Biochemist: The target is a KTSC domain-containing protein from Photobacterium, with this sequence: MIDWVIVSSDLIKKIGHDVTNDCLYIDFSQRDEYEVYANVSLYAFYHFSLATSIDEYYQQVIRSSYSLKH

The starting design is an 80-residue minibinder: SDIEQLIELVRLKGKVIRERGITNPKIKDAFRSILELAEEAEEAEEEDEDEYEEDKDSVLHYIAEFVILYNQELAEEEEQ

How does it sit?

Structural biologist: Its first and third helices lie against a target helix bearing Y43, Y46, H47 and L50. The far end of the third helix reaches the target's V5 and S8. The structures are models, so every effect on binding is a prediction, not a measurement.

Biochemist: What happens with L to K at binder position 9 and L to I at 60?

Structural biologist: The modelled interaction gets much weaker. K9 keeps leucine's packing on the target's H47 and L50 and adds hydrogen bonds to H47, while I60 still meets Y43. The binder's A75 loses the target's S8, but these contacts hardly explain such a drop.

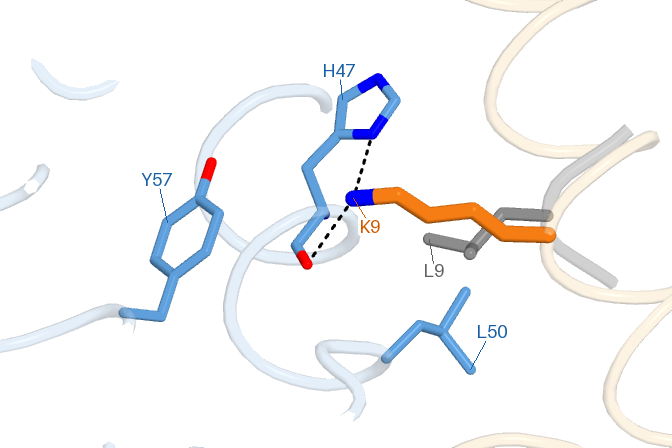
L to K at 9 near target H47, L50 and Y57, with the old side chain gray, the new orange and the target blue. The close-ups each come from a single predicted structure, whose polar contacts are dashed; the discussion ignores those that don't recur across predictions.

Biochemist: And A to N at position 64, with Y to W at 70?

Structural biologist: The calculation strongly disfavors them. N64 adds a hydrogen bond to the target's Y46, W70 only grazes L50, as tyrosine did, and the binder's A75 again loses S8. Asparagine may be too bulky beside Y46.

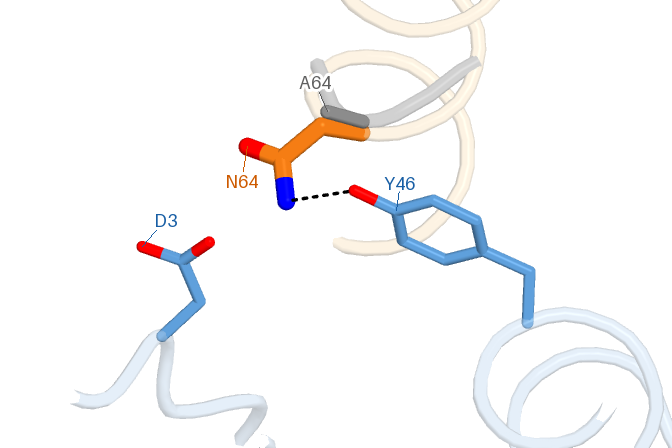
A to N at 64, with target D3 and Y46.

Biochemist: What about L to T at position 9 and L to I at 74?

Structural biologist: The predicted effect is positive, making this the current lead. T9 trades packing on the target's H47 for a hydrogen bond and still touches L50, so a short polar group may suit this spot. Position 74 remains marginal to the interface. The binder's K13 gains a hydrogen bond to the target's T52, while A75 loses its packing on S8 here too.

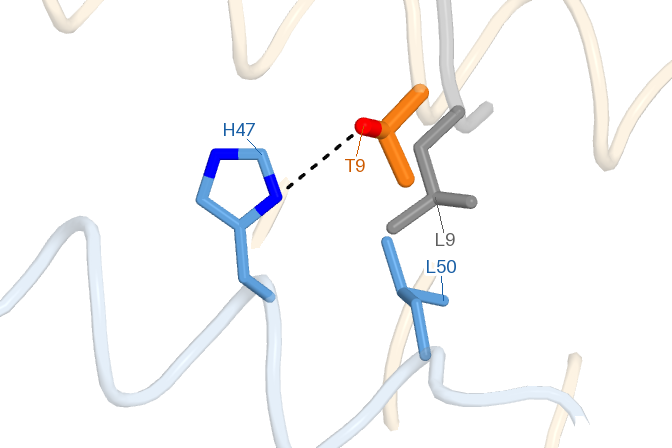
L to T at 9, with target H47 and L50.

Biochemist: On that lead, how do I to T at position 74 and A to V at 75 fare?

Structural biologist: They are expected to hurt considerably. V75 packs on the target's V7 and S8, more than alanine managed, while T74 loses a faint contact with S8. The contacts offer no clear cause.

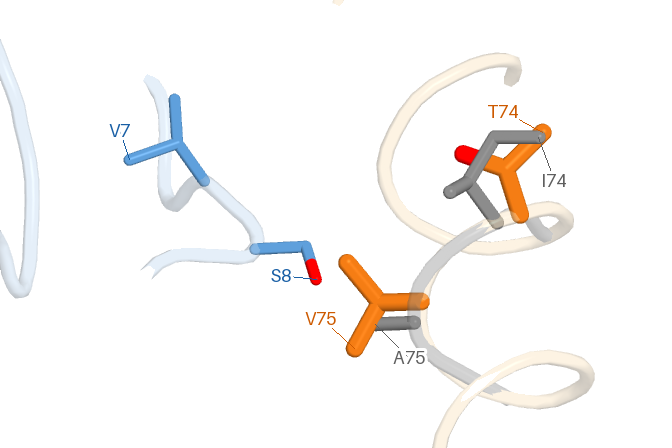
I to T at 74 and A to V at 75, with target V7 and S8.

Biochemist: Take L to F at position 6, with N to D at 71.

Structural biologist: That is predicted to destabilize the complex severely, and the binder has no reliable placement. In the lead, L6 nestles among the target's Y43, Y46 and H47, while N71 touches V5 and V7 and hydrogen-bonds to the S49 backbone. Phenylalanine may crowd the rings, and aspartate lacks asparagine's hydrogen-bond donor.

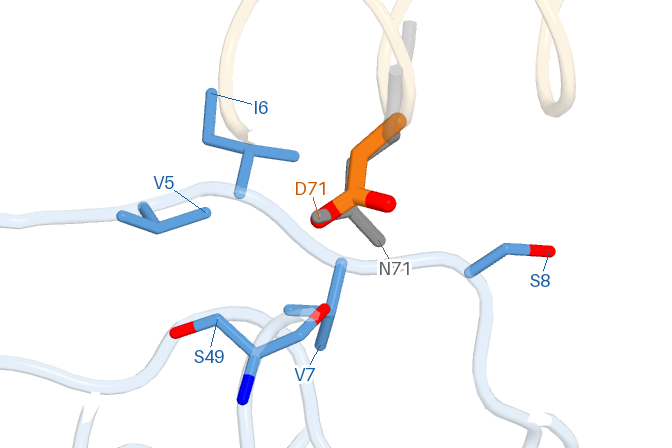
N to D at 71, overlaid on the earlier pose, with target V5, I6, V7, S8 and S49.

Biochemist: How about L to M at position 6 and V to W at 10?

Structural biologist: The predicted effect is strongly negative, with the binding arrangement again uncertain. Methionine is hydrophobic but lacks leucine's branched shape, and tryptophan adds bulk where valine only brushed the target's L50. Either could be responsible.

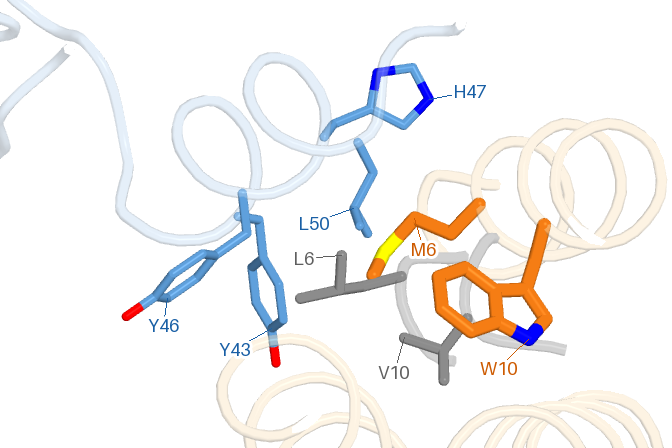
L to M at 6 and V to W at 10, with target Y43, Y46, H47 and L50.

Biochemist: And I to R at position 3, with L to G at 6?

Structural biologist: The modelled interaction weakens sharply, and no dependable pose emerges. Both original side chains rest on the target's Y43. Replacing one with a charge and removing the other probably strips that ring of its hydrophobic cover.

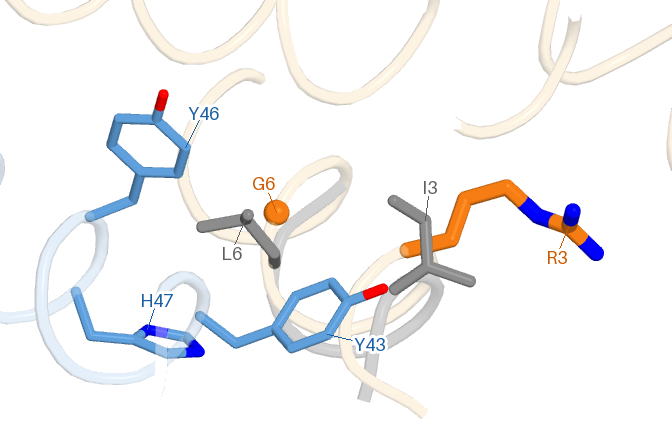
I to R at 3 and L to G at 6, overlaid on the earlier pose, with target Y43, Y46 and H47.

Biochemist: What of I to L at position 3 and I to V at 63?

Structural biologist: The calculation favors them, and both carry forward. L3 still packs on the target's Y43, and V63 on Y46. With the partners unchanged, a subtly better hydrophobic fit is plausible.

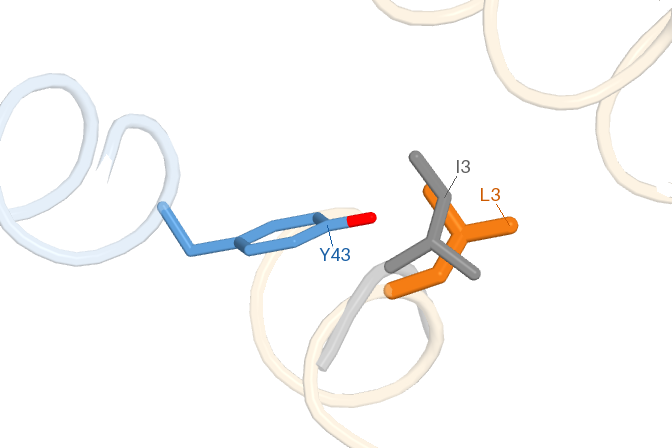
I to L at 3, with target Y43.

Biochemist: Then D to E at position 2 and Q to P at 5?

Structural biologist: These are expected to help, and they join the current lead. E2 lies against the target's Y43 as aspartate did, and P5, like glutamine, scarcely reaches H47. Proline is often tolerated near a helix's start, but the contacts leave the gain unexplained.

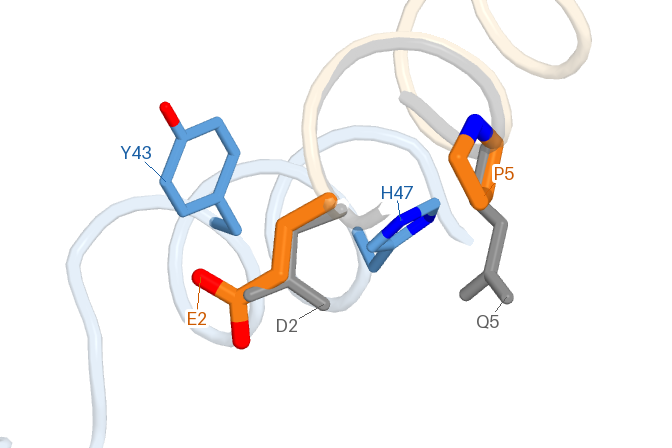
D to E at 2 and Q to P at 5, with target Y43 and H47.

Biochemist: What comes of A to V at position 64 and A to N at 75?

Structural biologist: The calculation disfavors them heavily. The binder adopts a different pose, with position 64 leaving the target's Y46 for L42 and Y43, and position 75 losing its light touch on S8. Valine may not fit where alanine did.

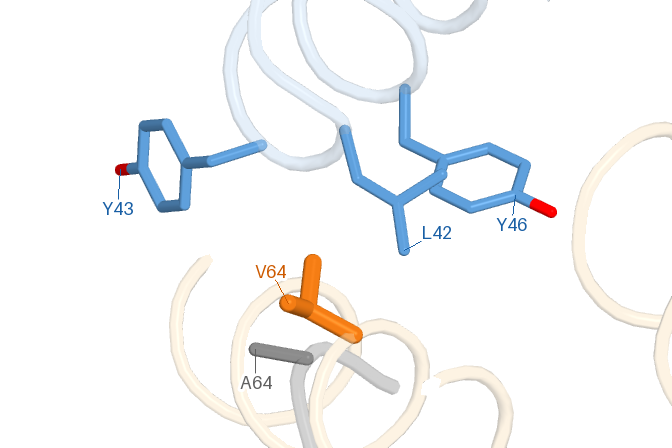
A to V at 64, with the old binder overlaid on the new pose, near target L42, Y43 and Y46.

Biochemist: Consider L to H at position 6 and E to F at 78.

Structural biologist: The complex is predicted to be far less stable, and the binder cannot be placed with confidence. Histidine puts a polar ring where leucine met the target's aromatic cluster, and phenylalanine cannot make glutamate's hydrogen bond to the target's S8.

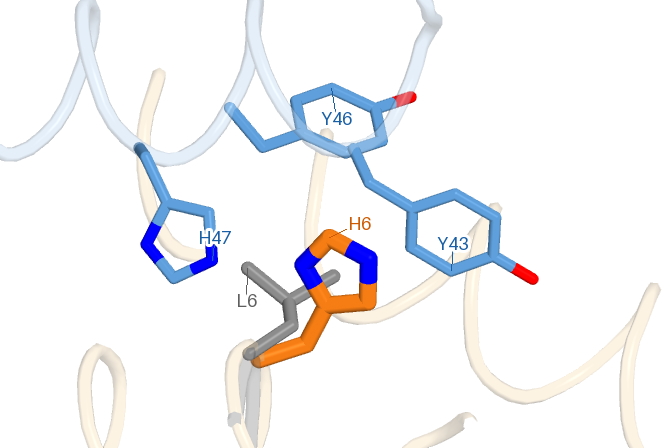
L to H at 6, overlaid on the earlier pose, with target Y43, Y46 and H47.

Biochemist: And L to N at position 6, with E to R at 78?

Structural biologist: That is expected to hurt badly, again leaving the pose unresolved. Asparagine is near leucine in size but polar, probably a poor match for the target's rings. Arginine reverses the charge beside the target's S8.

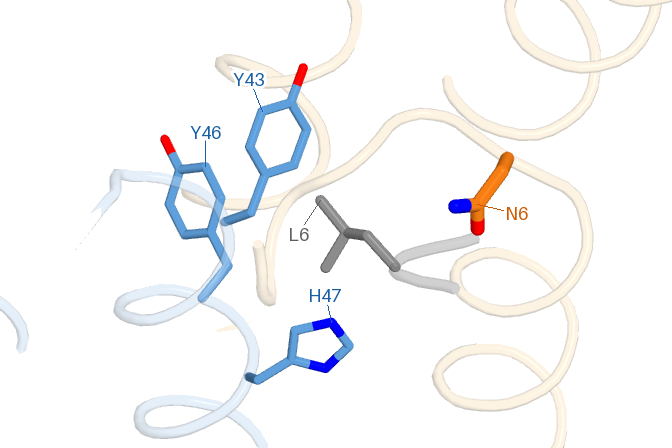
L to N at 6, overlaid on the earlier pose, with target Y43, Y46 and H47.

Biochemist: What do A to G at position 64 and A to I at 75 do?

Structural biologist: They are predicted to stabilize the complex, so this step becomes the current lead. I75 spreads over the target's I6, V7 and S8, which alanine hardly reached. The backbones of G64 and the binder's L60 now hydrogen-bond to the target's Y46, and L60 gains L42. Losing the methyl at 64 may let the tyrosine come closer, though neither substitution can be credited alone.

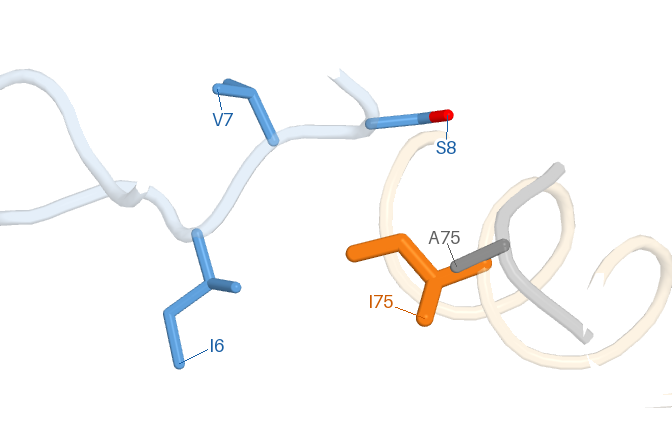
A to I at 75, with target I6, V7 and S8.

Biochemist: From there, P to I at position 5 and I to A at 75?

Structural biologist: The modelled interaction gets weaker. Position 5 still only skims the target's H47, whereas A75 gives up the packing on I6, V7 and S8. That lost coverage is the likelier cause.

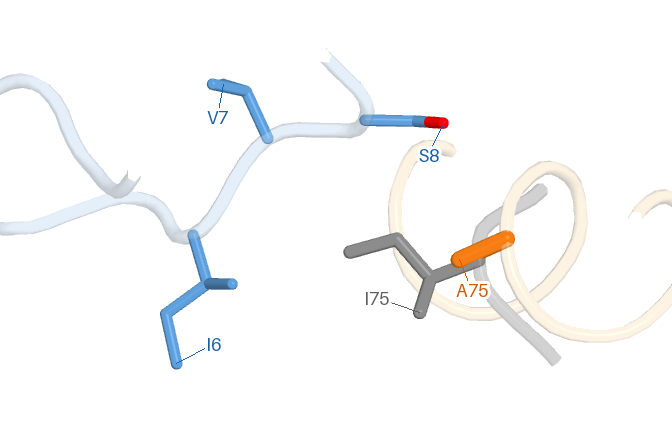
I to A at 75, with target I6, V7 and S8.

Biochemist: How about E to L at position 2 and L to D at 3?

Structural biologist: The predicted effect is large and negative. Both positions let go of the target's Y43, as does the binder's L6. T9 loses its hydrogen bond to H47, and L60 its contact with L42. A charge replacing leucine may loosen this end of the interface.

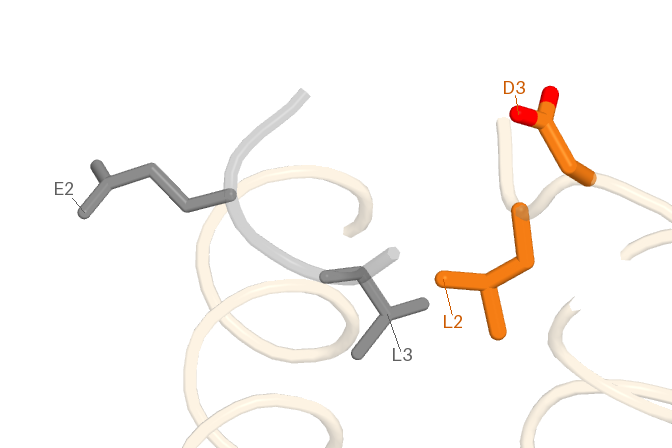
E to L at 2 and L to D at 3, with the old binder overlaid on the new pose and no target residue near enough to draw.

Biochemist: And L to Y at position 60, with Y to F at 70?

Structural biologist: The calculation disfavors them. Y60 keeps leucine's contacts with the target's L42, Y43 and Y46, and position 70 packs on L50 before and after. However, the binder's E2 and L3 lose Y43, and T9 loses its bond to H47. The larger ring at 60 may nudge the first helix away.

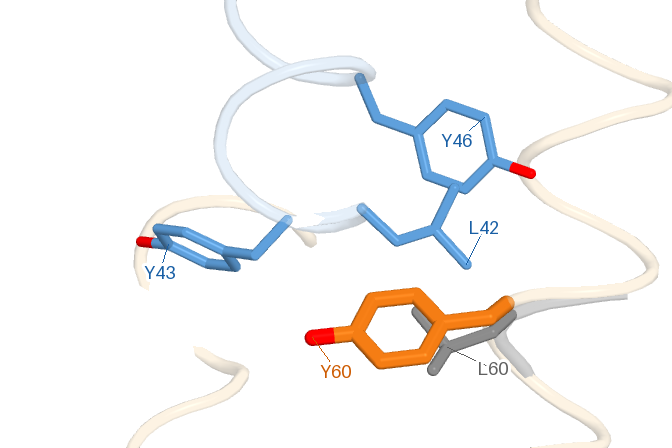
L to Y at 60, with target L42, Y43 and Y46.

Biochemist: Which design comes out best overall?

Structural biologist: The one from the step introducing G64 and I75, which also carries E2, L3, P5, T9, V63 and I74. Its modelled interface is confident, and its predicted interaction is far stronger than the starting design's.

Its sequence is: SELEPLIETVRLKGKVIRERGITNPKIKDAFRSILELAEEAEEAEEEDEDEYEEDKDSVLHYVGEFVILYNQEIIEEEEQ

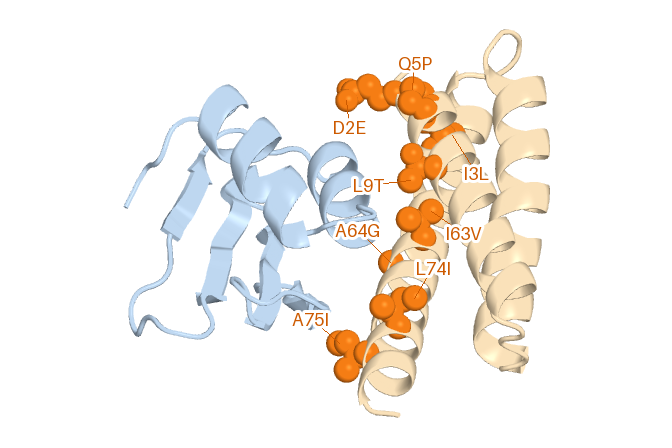
The final complex, with the target pale blue, the binder pale orange and changed side chains as orange spheres.

Biochemist: So what does this target want from a binder?

Structural biologist: The predictions favor aliphatic side chains around the target's Y43 and Y46: leucines at binder positions 3, 6 and 60, and valines at 63 and 67. Glycine at 64 leaves room for Y46, F66 and Y70 cover L50, and isoleucine at 75 covers I6 through S8. Hydrogen bonds run from the binder's T9 to H47, K13 to L50 and T52, N71 to S49, and E78 to S8.

The calculations argue against replacing L6, putting a charge at 3, or adding bulk at 60 or 64, although substitutions came in pairs, so individual blame is inferred. Extra hydrogen bonds alone do not ensure a stronger predicted interaction.